The surface this binder covers on Immunity protein 21, from Botrimarina mediterranea, is made mostly of loops, bordered by a short piece of helix and a few strand residues. It mixes aromatic and aliphatic side chains with a pair of glycines and several acidic groups. The binder, a 79-residue minibinder, lays two helices across it. Nothing here is measured: the structures are computed, and every effect reflects how a prediction model rates the interface.

The target sequence is: MSMPSKFRLLSDWIESNGGPLVLTSTQNAKAWRGGFWEDESSHYRAACNVKGWTGLILIEGHQFAVLNDLPLPTIAANVDDSTLLIRWLYAESDEELLGAAADWVSRFDSKSVPACEIELACRPGSLVIFDSAYDGTADHGGATFEIEYPAESIRTYMVEADEQTAFLVDRLV

The starting binder sequence is: MDERERRIARAIRRRALQQLEKVVEKIREEKGKDPELRWVLEGAAFYLLGILRKYPLDDDGIDVDELEEYVEEVLEEYE

Structure prediction before any mutation:
């Protein structure tokens, strides 16, 4: 009987210049135009108006997940055949937060109810997280990472591991 | 609002304020040298003010109306 795979990082911490982050495929990212606050029709404003921790935007039929309610530092990780995003809310250190996230995942109860869920079809291949204010192909501190397994949704959990440590987990499932 | 919700709201507001302070500082430093960055920072500032309003607390001393006025003054400084 082998032990499950360990928690493995796929990226460094990703931050924006203050607006929400967006997750999509590298191909879909080409359709994201960002925008200015004063342009209420911009993709940026659409991202800012998403409700909840994670929301879905469709642009030209392409799916974009918006990581909202605060542009938290976000890191991508893998556990077994699942891809996760971990969003840093508060902790005394990155090490403590990631340790708590790994523990939470190792004890994950499939009956747990997510705080929110969106439909996002992900095929194995290249995904990107980037600052919603910029064009999706611009090089402004986002990250590209590879996923090995398909997903059909993102389920978001708000985890308070203790009074000193809290984060969100976005599970691609 | 229960204790957990208050802790989360406080953390969100603290981070939003910290980010807003960084955004304002960058706007002051940029001063028209990079129009694209200037527009991005403006958008971030208003978004962060919205987050502060979405997660209200009465005990952290943050006056969002005053912050918004301050942000608007900074943005007008070199218009």
């Amino acid at each position: 009987m082998s032990m499950p795979s360990k928690f493995r990082l796929l990226s460094d911490w990703i931050e924006s210049n203050g607006g929400p982050l967006v997750l999509t495929s590298t191909q879909n990212a080409k359709a994201w135009r960002g925008g200015f606050w004063e342009d209420e029709s911009s993709h940026y404003r659409a991202a800012c108006n998403v409700k909840g921790w994670t929301g879905l935007i469709l642009i030209e039929g392409h799916q974009f997940a918006v990581l909202n309610d605060l542009p938290l530092p976000t890191i991508a990780a893998n556990v077994d055949d699942s891809t996760l995003l971990i969003r840093w809310l508060y902790a005394e250190s990155d090490e403590e937060l990631l340790g708590a996230a790994a523990d939470w995942v190792s004890r994950f109860d499939s009956k747990s109810v997510p705080a929110c869920e969106i439909e996002l079809a992900c095929r194995p291949g290249s995904l990107v997280i980037f600052d919603s204010a910029y064009d999706g192909t611009a090089d402004h501190g986002g990250a590209t990472f590879e996923i090995e397994y398909p997903a059909e949704s993102i389920r978001t959990y708000m985890v308070e591991a203790d009074e000193q440590t809290a984060f969100l987990v976005d599970r691609l499932v | 609002m229960d204790e957990r919700e208050r802790r989360i709201a406080r953390a969100i507001r603290r981070r939003a304020l910290q980010q807003l302070e960084k955004v304002v500082e960058k706007i002051r430093e940029e001063k028209g040298k990079d129009p694209e960055l200037r527009w991005v920072l403006e958008g971030a500032a208003f978004y962060l003010l919205g987050i502060l309003r979405k997660y209200p607390l009465d005990d952290d001393g943050i006056d969002v109306d005053e912050l918004e006025e301050y942000v608007e003054e900074v943005l007008e400084e070199y218009e």

Binder helix 1 runs over the target's Glu160, Met158, Leu89 and Leu70, while helix 2 crosses the target's Tyr134, Trp37, Tyr44 and Asp69. Each round is compared with the working design, meaning the best one so far. Mutations are always in the binder.

Round 1 is Arg7Asn, which is predicted to destabilize the complex. Arg7, in helix 1, forms a salt bridge with the target's Glu160, whereas asparagine is shorter, uncharged and finds no lasting partner. Losing that charge pair is the likely cost, and the starting sequence remains the working design.

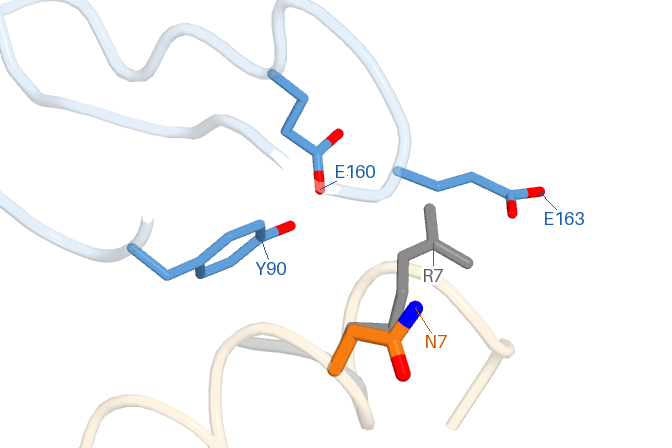
Arg7Asn near the target's Tyr90, Glu160 and Glu163, with the old side chain in gray, the new one in orange and target residues in blue. Here and below, any dashes link polar atoms that lie close in one sampled model; the text follows the consensus of the predictions, so the two can differ.

Round 2 combines Lys26Ser, Glu36Trp, Glu42Phe and Tyr47Ile, and scores far below the working design. Beforehand, Lys26 hydrogen-bonds to the target's Asn17, Glu36 grazes Tyr134 and Glu42 sits near Glu38. Binder Tyr47 lies against the target's Gly19, Pro20, Cys48 and Pro71 and hydrogen-bonds to Asn68. The mutant cannot be placed on the target with confidence, so there are no new contacts to interpret, and all four changes are dropped.

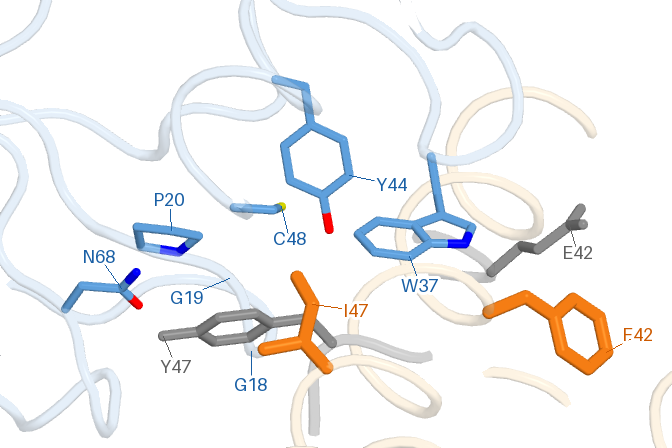
Tyr47Ile and Glu42Phe, with target residues including Pro20, Trp37, Tyr44, Cys48 and Asn68.

In round 3, Ile51Val is predicted to bind better. This helix 2 position rests on the target's Asp69, and valine keeps that contact while adding Leu70. Elsewhere, binder Arg15 picks up the target's Leu89 and binder Val40 picks up Asn17. Removing one carbon may let the helix settle more snugly against the loop. Val51 joins the working design.

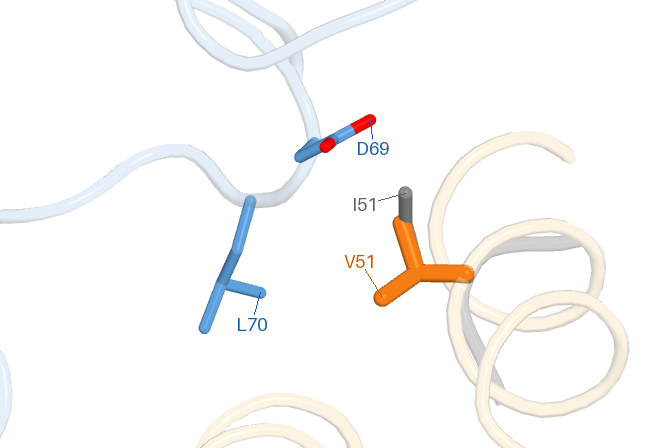
Ile51Val beside the target's Asp69 and Leu70.

Round 4 brings Ile8Phe, Ile12Tyr, Val40Leu and Leu41Glu, and the result is expected to be a much weaker binder. The new helix 1 rings actually touch more of the target: Phe8 spreads from Met158 to Leu89, Tyr90, Glu160 and Ala166, and Tyr12 adds a hydrogen bond to Trp53. In helix 2, Leu40 loses the target's Asn17 while Glu41 hydrogen-bonds to it. Binder Arg15, however, comes away from Trp88 and Leu89. The extra bulk may be displacing helix 1, though no single mutation can be blamed. The set is discarded.

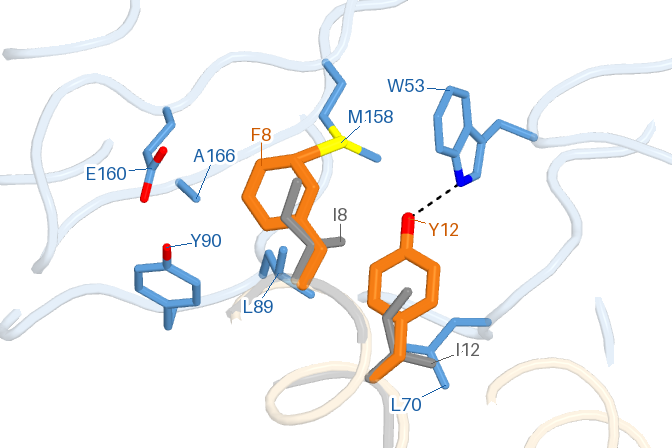
Ile12Tyr and Ile8Phe among target residues including Trp53, Leu70, Leu89, Tyr90 and Met158.

With Glu30Leu, in round 5, the design scores about level with the working design. Neither side chain at this helix 1 position engages the target steadily, which fits the lack of effect. The contact between binder Val40 and the target's Asn17 disappears at no apparent cost. Glu30 stays.

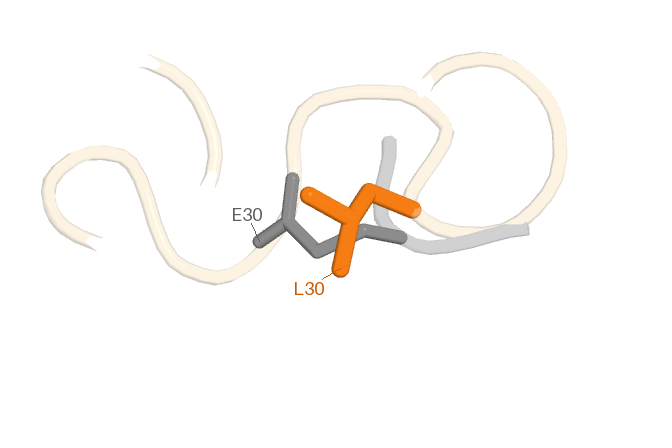
Glu30Leu, with no target residue near enough to be drawn.

Round 6 is Glu42Gln, and it is predicted to bind worse. Glu42, in helix 2, sits close to the like-charged Glu38 of the target, and glutamine replaces that pairing with a hydrogen bond. On paper this is favorable chemistry, so the contacts do not explain the result. The working design keeps its glutamate.

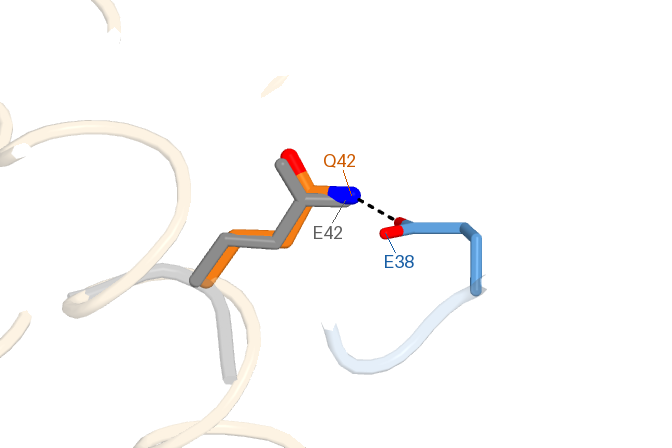
Glu42Gln next to the target's Glu38.

Arg15Trp, Glu42Ser, Gly43Lys and Leu48Ile make up round 7, and together they are predicted to destabilize the complex severely. Trp15 still covers the target's Leu70 and Trp88 and adds Leu72 and Pro73, but helix 2 gives up several contacts. Ser42 has no steady partner, and Ile48 loses the target's Pro71, only brushing Gly18. Lys43 leans on the target's Tyr44, where glycine had accepted or donated a hydrogen bond through its backbone. A side chain here may obstruct that close approach, but its effect is not isolated. None of the four is kept.

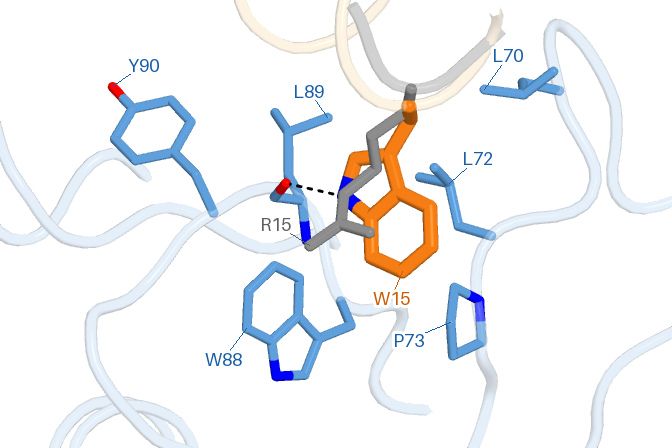
Arg15Trp with the target's Leu70, Leu72, Pro73, Trp88, Leu89 and Tyr90.

Round 8 changes helix 2 with Glu42Leu, Gly43Trp, Ala44Asn and Val51Arg, and scores below the working design. Leu42 makes no lasting contact. Trp43 trades glycine's backbone hydrogen bond for packing against the target's Trp37, Tyr44 and Arg45. Asn44 adds hydrogen bonds to the backbone of the target's Asn17 and Gly19, and Arg51 forms a salt bridge with Asp69. Despite these gains, the larger residues may fit poorly where the helix runs close to the target. The working design is unchanged.

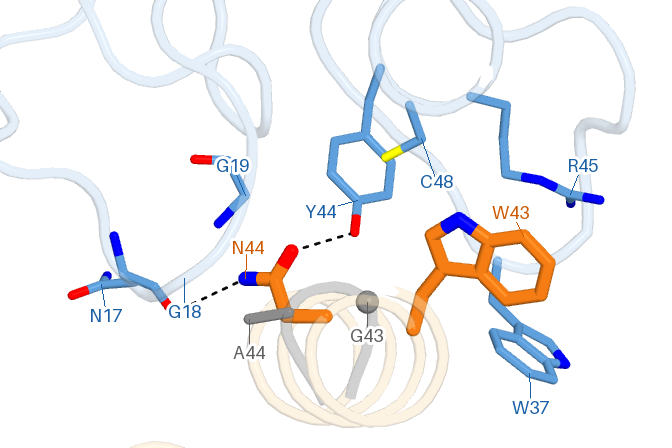
Ala44Asn and Gly43Trp, with target residues including Asn17, Gly18, Gly19, Trp37 and Tyr44.

In round 9, Val40Phe alone is predicted to bind much worse. Valine sits against the target's Asn17, Ala133 and Tyr134, and phenylalanine keeps the latter two while exchanging Asn17 for Phe36. Over on helix 1, binder Arg15 loses both Trp88 and Leu89. That distant change suggests the ring is too large for this site and shifts the whole binder, so it is not carried forward.

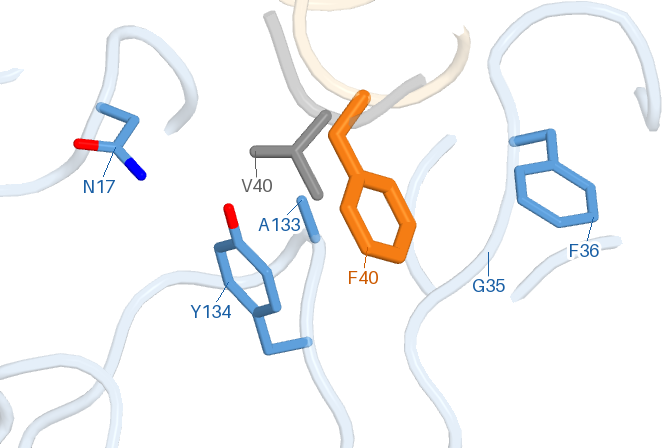
Val40Phe near the target's Asn17, Phe36, Ala133 and Tyr134.

Round 10 groups Ala11Lys, Val40Ile, Phe46Tyr and Val51Leu, giving what is expected to be a far weaker binder. Ala11 nestles against the target's Leu89 and Tyr90, while lysine retains only Tyr90. Ile40 holds Ala133 and Tyr134 but not Asn17, and positions 46 and 51 keep their partners. A long, charged side chain at the hydrophobic position 11 is a plausible problem, although the contacts change little for so large a drop. All four are set aside.

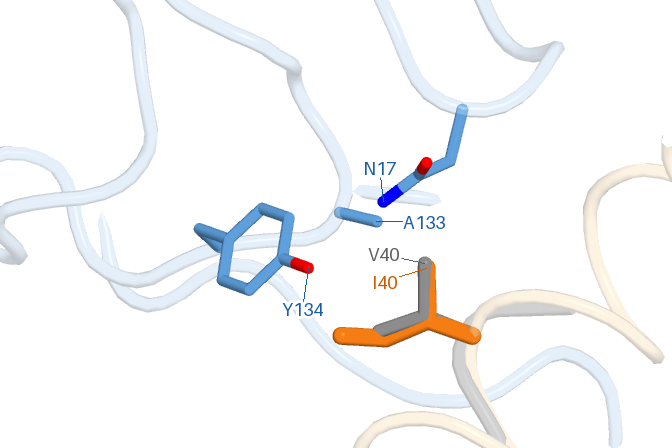
Val40Ile near the target's Asn17, Ala133 and Tyr134.

Round 11, with Ala11Ile, Tyr47Gln, Leu48His and Lys54His, scores far below the working design. The original residues supply packing against the target's Leu89, Tyr90, Pro20 and Pro71, along with the salt bridge from binder Lys54 to Asp69. The mutant has no reliable predicted binding mode, so which of those interactions matters most stays open. The working design stands.

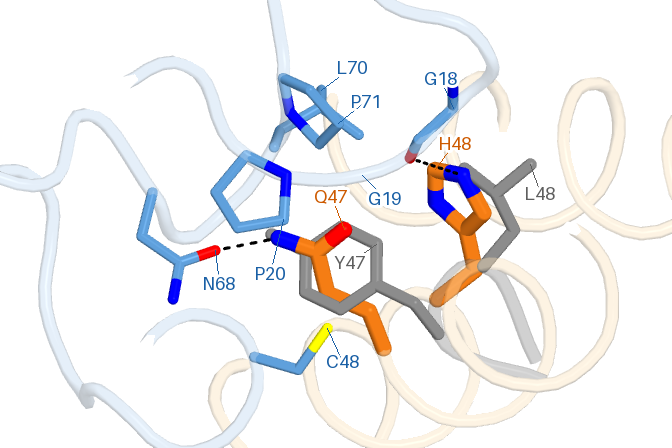
Tyr47Gln and Leu48His, with target residues including Gly18, Pro20, Cys48, Asn68 and Pro71.

The round 12 mutations, Arg4Val, Arg15Ile, Ala16Gly and Leu48Gln, are predicted to destabilize the complex. Val4 still touches the target's Glu160, but loses arginine's salt bridge to it and the hydrogen bond to the Met158 backbone. Ile15 no longer reaches Trp88. Gly16, like alanine, only skims Leu70, and glycine generally makes helices less stable. Gln48 swaps packing on Pro71 for a hydrogen bond to the Gly18 backbone. Any of these could contribute, and none is adopted.

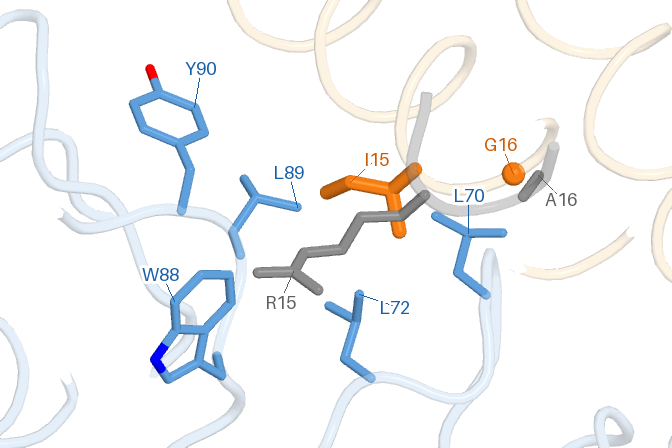
Arg15Ile and Ala16Gly with the target's Leu70, Leu72, Trp88, Leu89 and Tyr90.

Round 13 is Tyr47Ile on its own, and it is predicted to bind far worse. Isoleucine retains the target's Pro20 and Cys48 but loses Gly19, Pro71 and the hydrogen bond to Asn68. The site seems to need what tyrosine offers, a broad flat ring with a polar tip. This mutation could account for much of the round 2 result, and Tyr47 stays.

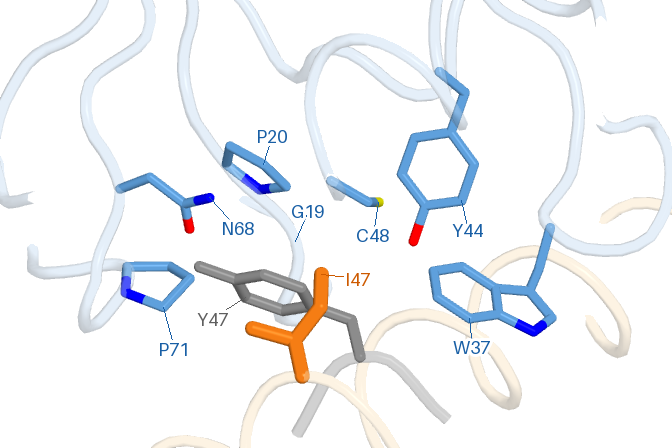
Tyr47Ile among target residues including Gly19, Pro20, Cys48, Asn68 and Pro71.

Round 14 combines Arg14Lys, Gln19Lys, Leu37Glu and Val40Ile, which are predicted to stabilize the complex. Position 14 has no steady contact before or after. Gln19 only grazes the target's Gly18, whereas Lys19 forms a salt bridge with Glu15, hydrogen-bonds to the Ser16 backbone and lies against Pro71. Glu37 turns a glancing contact with the target's Tyr134 into packing and a hydrogen bond, and Ile40 sits on Phe36 and Tyr134.

The new polar pairs are an appealing explanation, but the credit belongs to the group. Ile40 also appears in round 10, so it is no guarantee of improvement. All four mutations enter the working design.

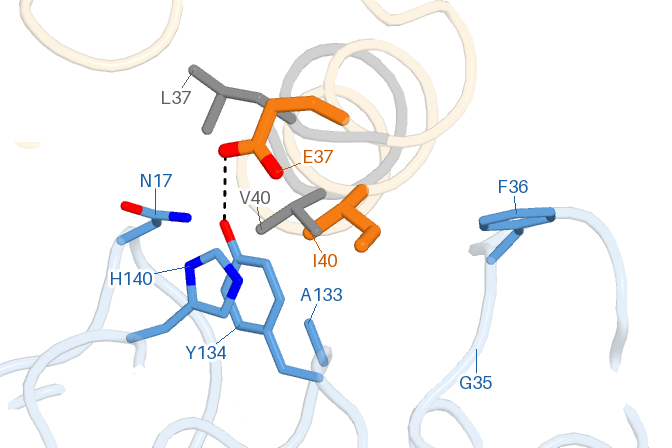
Val40Ile and Leu37Glu, with target residues including Asn17, Phe36, Ala133, Tyr134 and His140.

In round 15, Glu36Leu is predicted to bind about as well as the working design. Both side chains rest on the target's Phe36, so this helix 2 contact appears indifferent to whether its partner is charged or hydrophobic. Glu36 is retained.

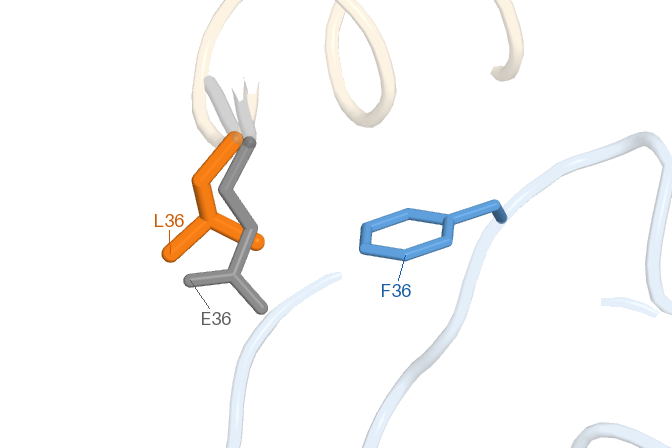
Glu36Leu beside the target's Phe36.

Round 16 introduces Arg4Glu, Ile40Phe, Leu41Asn and Tyr47Ile, and is expected to give a much weaker binder. Glu4 puts a negative charge beside the target's Glu160 in place of a salt bridge. Phe40 moves from Phe36 to Ala133, Asn41 lets go of Asn17, and Ile47 loses the Gly18 to Pro20 stretch along with hydrogen bonds to Asn68 and Asp69. Phe40 and Ile47 each score poorly alone in earlier rounds, so the charge reversal cannot be judged separately. The set is dropped.

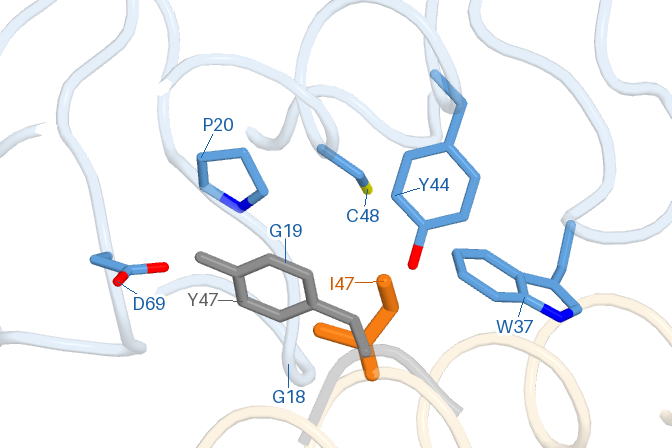
Tyr47Ile with target residues including Gly18, Gly19, Pro20, Trp37, Cys48 and Asp69.

Round 17 is Arg4Met, Gly43Leu, Phe46Ile and Val51Trp, and it scores below the working design. Met4 touches the target's Glu160 without arginine's polar bonds, and Ile46 loses the contact with Trp37. Leu43 gives up the backbone hydrogen bond and packs against the target's Tyr44, Arg45 and Cys48, while Trp51 extends to Trp53 and Asn68. The added packing apparently does not make up for the losses, and these mutations are left out.

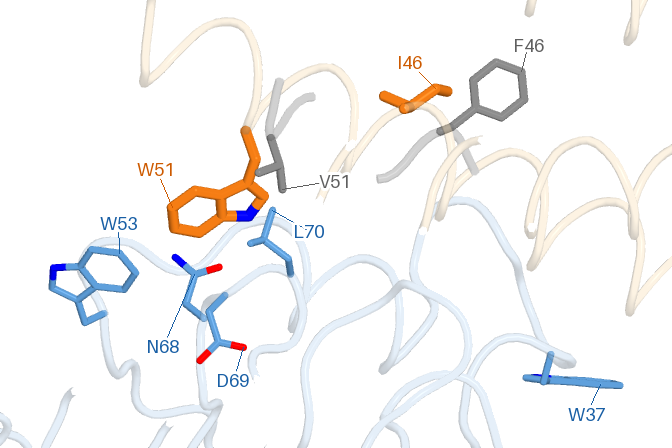
Val51Trp and Phe46Ile with the target's Trp37, Trp53, Asn68, Asp69 and Leu70.

The best design overall is the one from round 14, carrying Arg14Lys, Gln19Lys, Leu37Glu, Val40Ile and Ile51Val. It is predicted to bind better than the starting design, and its interface is modelled with confidence.

Its sequence is: MDERERRIARAIRKRALQKLEKVVEKIREEKGKDPEERWILEGAAFYLLGVLRKYPLDDDGIDVDELEEYVEEVLEEYE

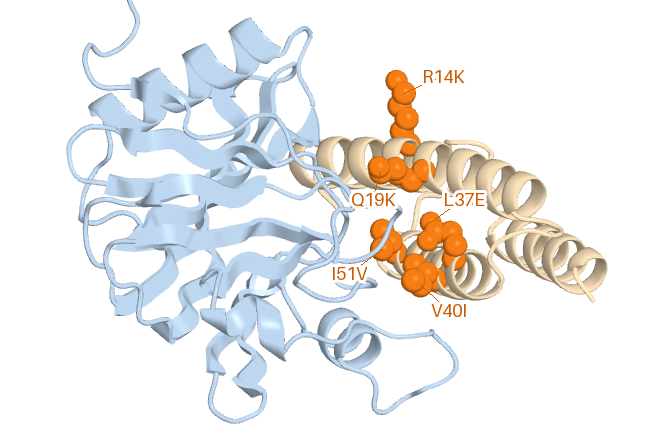
The whole final complex, with the target in pale blue, the binder in pale orange and side chains that differ from the start as orange spheres.

On this target, the predictions favor a binder anchored by Tyr47, with its ring against the target's Gly18 to Pro20 loop and a hydrogen bond to Asn68. They also favor positive charge facing the target's acidic residues. The evidence is most direct for binder Arg7 at Glu160, while Arg4 at Glu160, Lys19 at Glu15 and Lys54 at Asp69 fit the pattern but change only within groups.

For packing, the favored side chains are modest in size: valine at binder position 51 against Asp69 and Leu70, and valine or isoleucine at 40 against Tyr134. With less certainty, the predictions support keeping Ile8, Ala11, Ile12 and Arg15 on the target's hydrophobic patch around Leu70 and Leu89, Gly43 against the target's Tyr44, Leu48 on Pro71 and Glu37 on Tyr134. Binder positions 30 and 36 tolerate leucine without gaining from it.

The changes to avoid are phenylalanine at 40, isoleucine at 47, asparagine at 7 and glutamine at 42, even though the last removes an apparent repulsion. Adding bulk simply to touch more of the target deserves caution too, since those designs repeatedly gain contacts and are still predicted to bind worse.